Substitutions in a nanobody against a bacterial DUF4160 protein

The target is a bacterial DUF4160 domain-containing protein, possibly a single domain of a longer chain. The site modelled for the nanobody is a largely hydrophobic stretch of strand, together with neighbouring loops and helix. All structures and outcomes here are computed predictions rather than measurements, and real binding may differ.

Target sequence: MPKISEFFGIRIFMYWNDHNPPHFHAEYNDLKALISIQDGVVIEGMLPNRQLKLVLAWCEIHKSELMENWLIAEQHGEIHKIKPLQ

Starting nanobody: QVQLVESGGGMVQPGGSLRLSCAASGFDLAFYPMSWVRRAPGKGPEWVSTIKGPRATTSYADSVKGRFTISRDNAKNTLYLQMNSLKPEDTALYYCATGPGPDVSRLKHWGQGTQVTVSS

Backbone model:
Amino acid sequence: MPKISEFFGIRIFMYWNDHNPPHFHAEYNDLKALISIQDGVVIEGMLPNRQLKLVLAWCEIHKSELMENWLIAEQHGEIHKIKPLQ
Amino acid sequence: QVQLVESGGGMVQPGGSLRLSCAASGFDLAFYPMSWVRRAPGKGPEWVSTIKGPRATTSYADSVKGRFTISRDNAKNTLYLQMNSLKPEDTALYYCATGPGPDVSRLKHWGQGTQVTVSS
């Protein structure tokens, strides 16, 4: 599962599937959540409030890059790392 | 920890109205899909309504469309269900939960429920 970013103890992964709208996975400790790229909300799972706010801010900053990676992944291409939240 | 507490149930006559509340703690409900589910006597859970996303997109089971309205107050971290034109078949224990409908197997963090009884 390709890790595309990591910041503040949060790991971000992306892989394509056809069951969800464009999304990425965020993991913090043992917690996991699927985040909608375009809607900026949780699709499935849960993160602590602080970490979720950091993930949603990062998502908004990098929305274009996240959508580009989603389209690349849909065609089974190699997706790119995205700059961590700083 | 994550907790949901429902309130506002009671006895009403057919055609009456009630407003249910669901107080959330341990998370910010604005960022999660939130649903109402009900369980009538002797029956399994039935999804009622979902609210999600920053634009507060709503959806409803066919059986309640036009009569029930889901809403939320993000500042109070509270979910609501306004129930109008109540019918005896709306009698049930009503729960709030995290997750989208209509698949109740995907719902999590259910509260203890609040009883709604509609009878003459």

Residues are numbered sequentially along each chain, not by an antibody scheme. At the start, binder F31 in CDR1 makes a backbone-to-backbone hydrogen bond with target V42 and rests against target L52 and L56. Binder Y32 contacts target V42, M46 and L52 and hydrogen bonds to the backbone of target L47. Binder V2, F27 and H109 gather around target M46, while binder D28 and R106 make polar contacts with target N49 and E44, respectively.

Each variant makes one substitution in the incumbent, the best nanobody so far, and is compared with it.

Y32→F in CDR1 is predicted to weaken binding. Phenylalanine keeps the ring but lacks the hydroxyl, and the variant cannot be placed reliably. This suggests that the tyrosine's hydrogen bond to the backbone of target L47 matters.

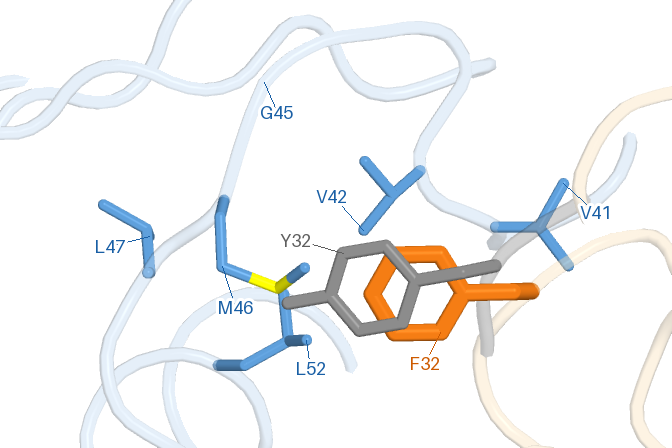
Y32→F near target V42, M46, L47 and L52, with the old side chain in gray, the new one in orange and target residues in blue. Only one of the repeated predictions is pictured each time, with dashes for its possible hydrogen bonds; a bond that most other predictions lack is treated as absent in the text.

In CDR3, R106→L lowers predicted binding. Arginine forms a salt bridge with target E44, which an uncharged leucine cannot do. Losing the charge is a plausible cause, although the leucine's own contacts are uncertain.

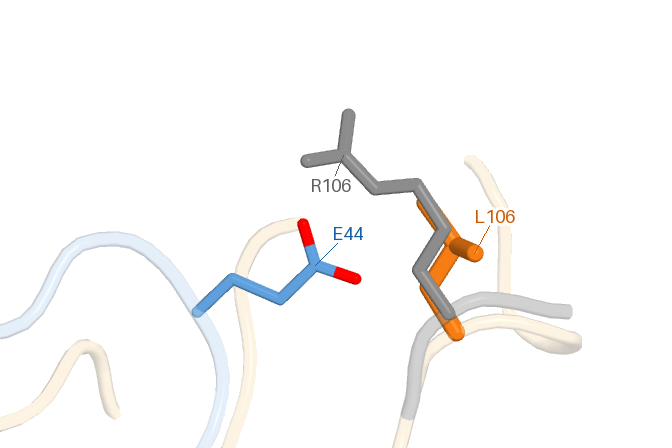
R106→L beside target E44.

With D28→G in CDR1, binding is expected to weaken. The original hydrogen bond to target N49 uses the binder's backbone, so glycine could in principle keep it, yet no dependable arrangement emerges. Glycine may leave the loop too flexible.

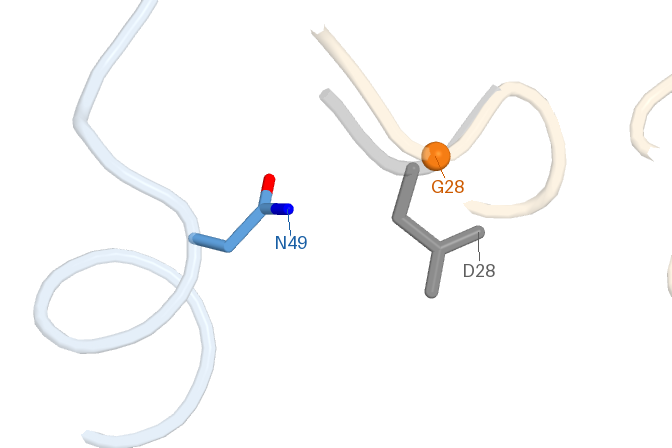
D28→G beside target N49.

P100→Y in CDR3 leaves predicted binding about the same. Proline only grazes target I43, whereas tyrosine hydrogen bonds to target D39. Binder F31 also gains contact with target K53, and binder K52 forms a salt bridge with target D39. Why these additions bring no net benefit is unclear, and the substitution is not kept.

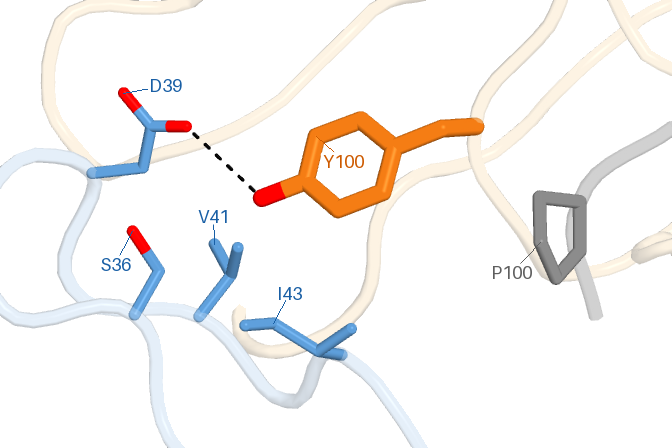
P100→Y with target S36, D39, V41 and I43.

R106→E is predicted to weaken binding. It replaces the positive partner of target E44 with a negative side chain, whose position is unresolved. As with leucine, the lost attraction may be responsible, here perhaps with added repulsion.

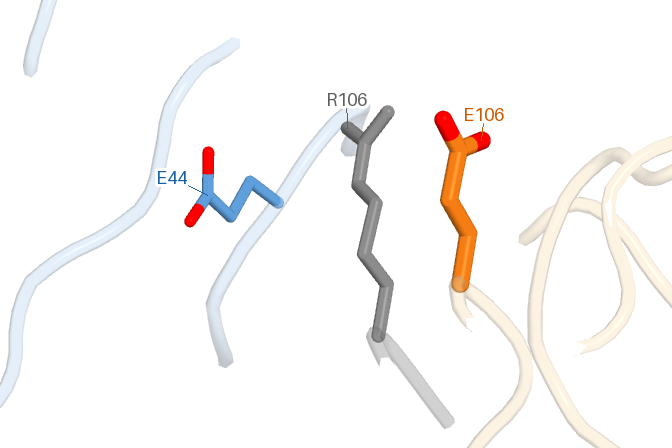
R106→E beside target E44.

F31→M in CDR1 is predicted to strengthen binding, and this variant becomes the incumbent. Methionine keeps the backbone bond to target V42 and the contact with target L52, but gives up target L56. Elsewhere, binder P33 now meets target I43 and binder P54 meets target V41. A flexible hydrophobic chain may let the loops settle against the strand more easily than a rigid ring does.

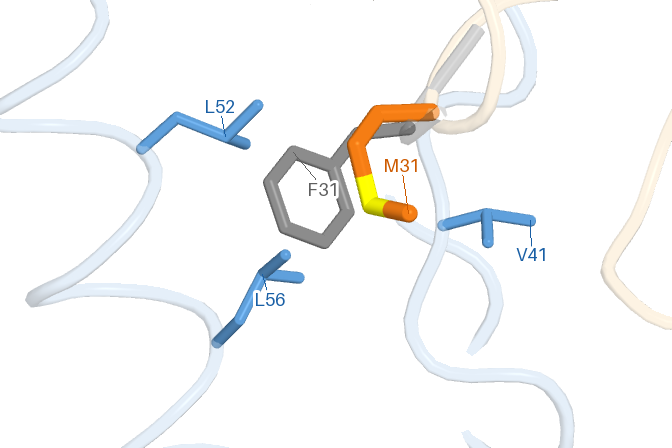
F31→M with target V41, L52 and L56.

For Y32→W, the prediction is much weaker binding. Tyrosine lies against target V42, M46 and L52 while bonding to target L47, but tryptophan finds no convincing fit. Its larger ring system probably cannot reproduce that combination of packing and hydrogen bonding.

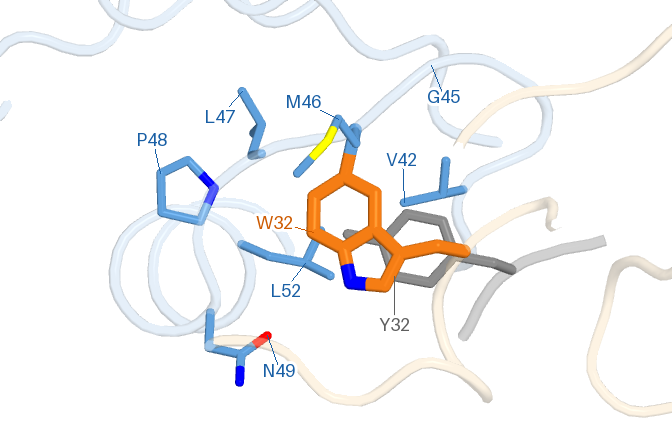
Y32→W among target V42, M46, L47, N49 and L52.

P54→I in CDR2 is expected to weaken binding sharply. Proline sits against target D39 and V41, and the isoleucine's contacts cannot be assigned with confidence. Proline's constrained backbone may shape this loop, or the branched replacement may be too bulky.

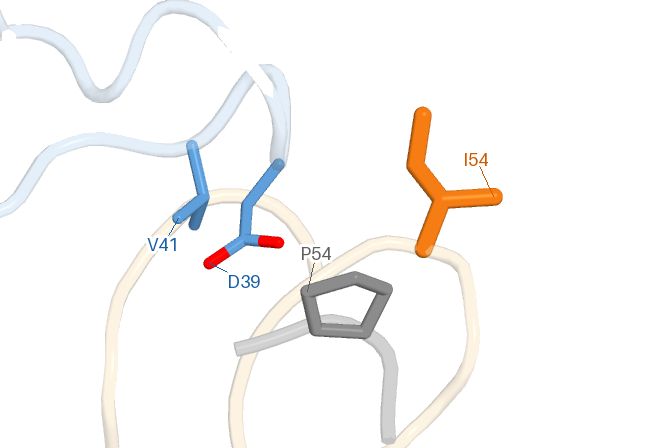
P54→I near target D39 and V41.

Predicted binding weakens greatly with F27→W in CDR1. Phenylalanine is one of the binder residues surrounding target M46, and the tryptophan variant has no trustworthy placement. The likely reading is that this cluster has little room for a larger ring.

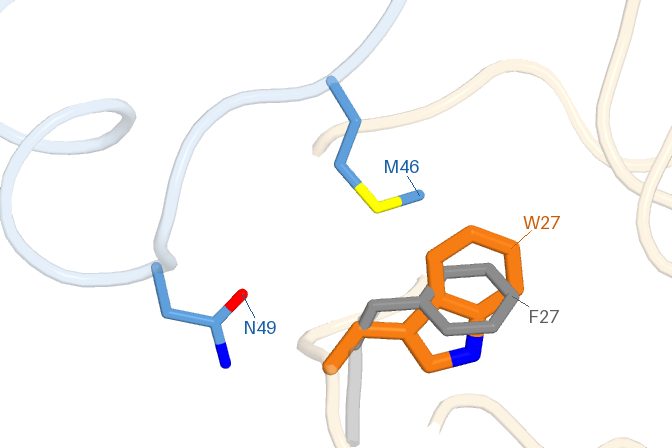
F27→W near target M46 and N49.

Y32→I is predicted to weaken binding severely. Isoleucine is hydrophobic, but it has neither the flat ring that meets target V42, M46 and L52 nor the hydroxyl that reaches target L47. Its position is uncertain, and hydrophobicity alone appears insufficient here.

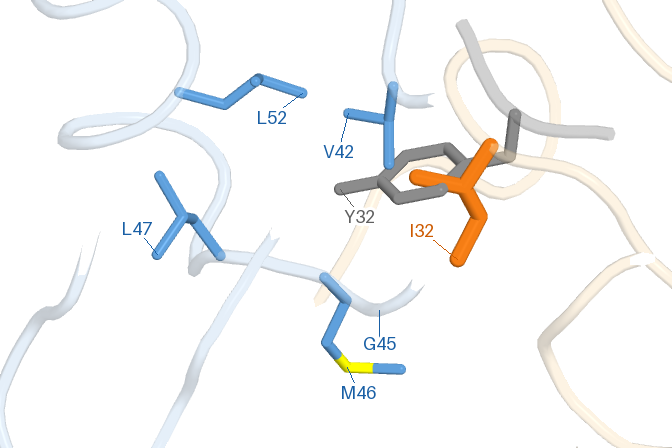
Y32→I among target V42, M46, L47 and L52.

P33→A in CDR1 strengthens predicted binding and joins M31 in the incumbent. Proline leans on target I43, whereas alanine makes a backbone-to-backbone hydrogen bond with target V42. Proline has no amide hydrogen to donate, so replacing it probably frees the backbone to pair with the target strand. Binder M31 also gains contacts with target N49, K53 and L56, while binder P54 loses its contact with target V41. A side-chain change can thus matter for what it lets the backbone do.

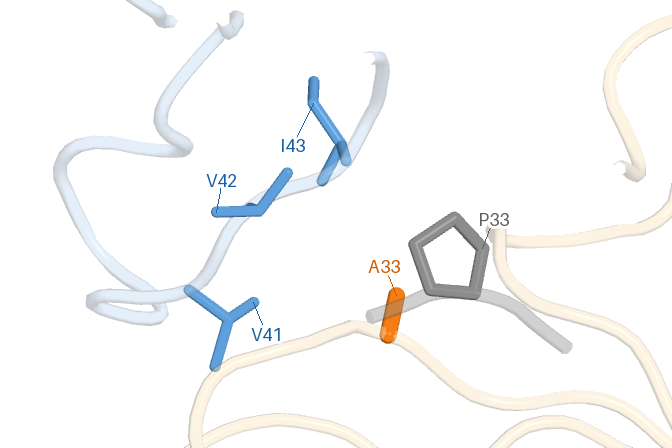
P33→A alongside target V41, V42 and I43.

Much weaker binding is predicted for Y32→L. Leucine's side chain cannot replace the hydrogen bond to target L47, and no reliable fit shows it taking over the ring's packing. The extra backbone pairing next door apparently does not make tyrosine dispensable.

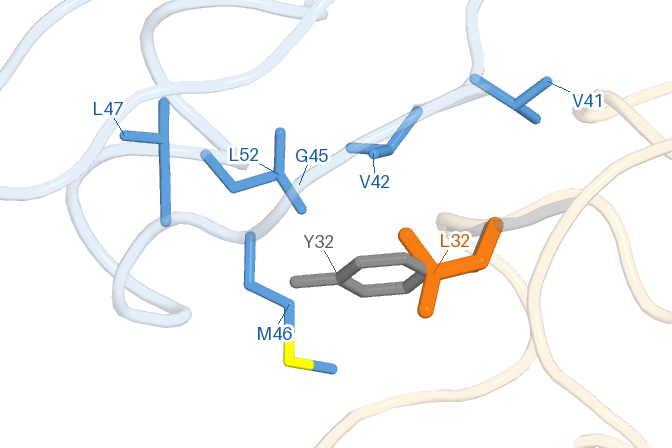
Y32→L, laid onto the earlier design's pose, with target V42, M46, L47 and L52.

Y32→V is expected to weaken binding by a large margin. Its contacts are unresolved, but valine is probably too short to span target V42, M46 and L52, and it has no hydroxyl to offer target L47.

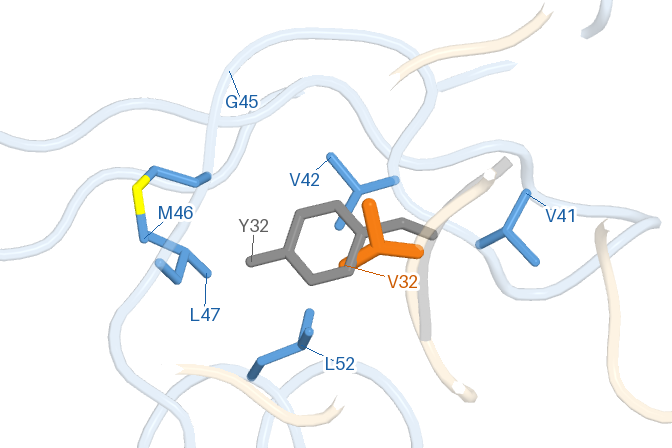
Y32→V among target V42, M46, L47 and L52.

In CDR2, T57→N is predicted to strengthen binding, and it is carried forward with M31 and A33. Threonine has no lasting contact with the target, while asparagine hydrogen bonds to target D39. Its amide extends farther than threonine's hydroxyl, which probably brings a donor within reach of this acidic loop residue.

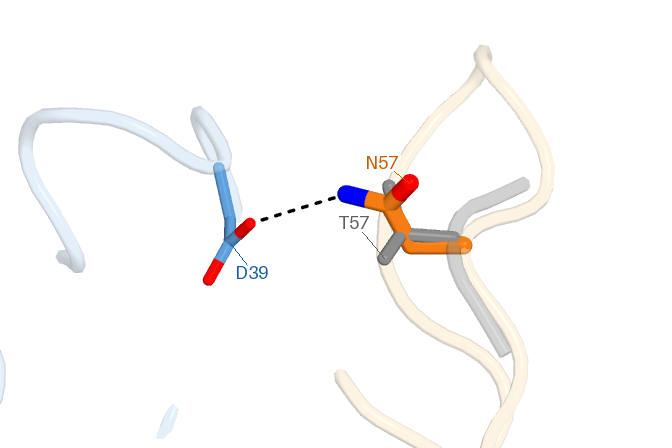
T57→N beside target D39.

F27→R greatly weakens predicted binding. Where phenylalanine rests against target M46, arginine only brushes target G45 and M46. Binder V2 and H109 lose their contacts with that methionine as well, suggesting that the phenyl ring's size and shape hold the cluster together.

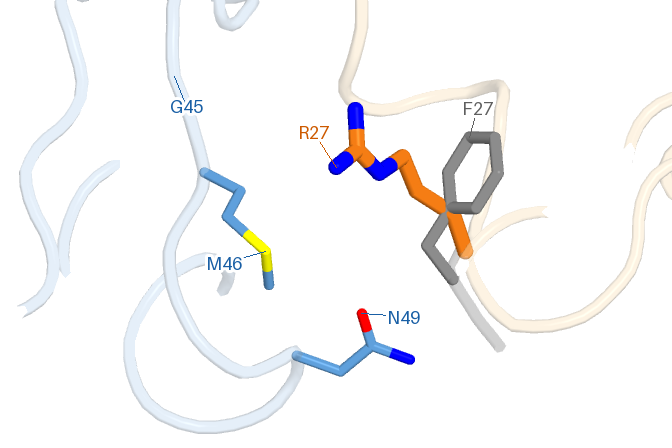
F27→R near target G45, M46 and N49.

With R106→G, binding is predicted to weaken, so the incumbent stands. By this stage the arginine makes only glancing contact with target H19 and E44, and glycine makes no consistent contact. So small a change does not explain the result well. A longer-range attraction to target E44 would fit all three replacements, since each removes the positive charge.

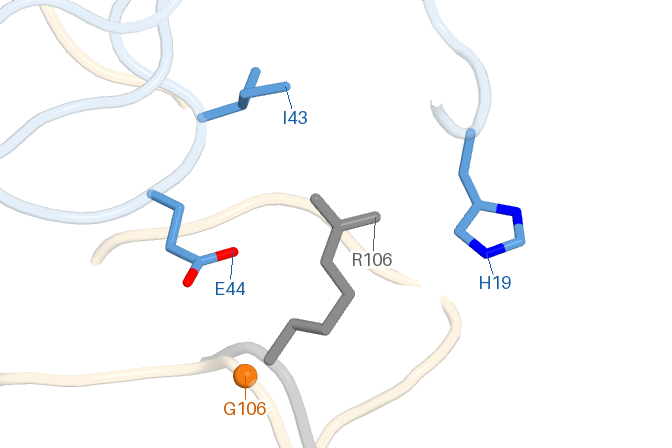
R106→G with target H19, I43 and E44.

The best design overall combines F31→M, P33→A and T57→N. It is predicted to bind far more strongly than the start, and its interface is modelled with confidence.

Final nanobody: QVQLVESGGGMVQPGGSLRLSCAASGFDLAMYAMSWVRRAPGKGPEWVSTIKGPRANTSYADSVKGRFTISRDNAKNTLYLQMNSLKPEDTALYYCATGPGPDVSRLKHWGQGTQVTVSS

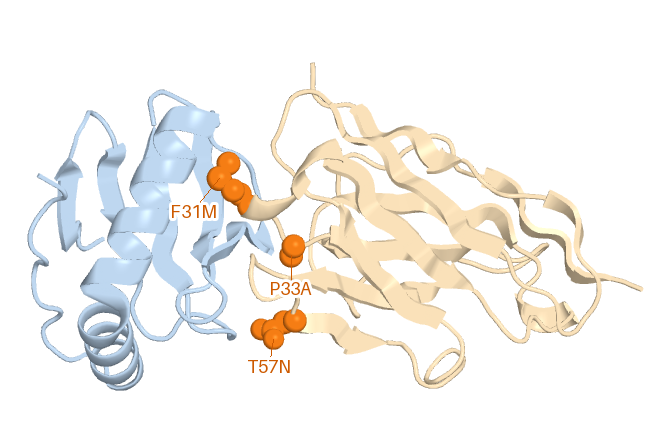
The final complex, with the target in pale blue, the binder in pale orange and the side chains that differ from the start as orange spheres.

Against this target, the predictions favor a CDR1 whose backbone pairs with target V42 through binder positions 31 and 33. Flexible, hydrophobic methionine suits position 31, where it lies against the target helix at N49, L52, K53 and L56. Alanine, with its free backbone amide, suits position 33 better than proline. Between them, position 32 calls for tyrosine, which offers both a ring for the hydrophobic patch and a hydroxyl for the backbone of target L47.

Around that core, the predictions favor phenylalanine at binder position 27, enclosing target M46 with binder V2 and H109. Target D39 is served by a hydrogen bond from binder N57 and a salt bridge from binder K52. Binder P100 ends up against target I43, although tyrosine was tolerated there in the starting design. Binder R55 lies near the like charge of target K63, but no variant tests whether that is costly.

The changes to avoid, on these predictions, are other aromatic or aliphatic residues at binder position 32, a larger ring or an arginine at 27, glycine at 28, isoleucine in place of P54, and removal of the positive charge at 106.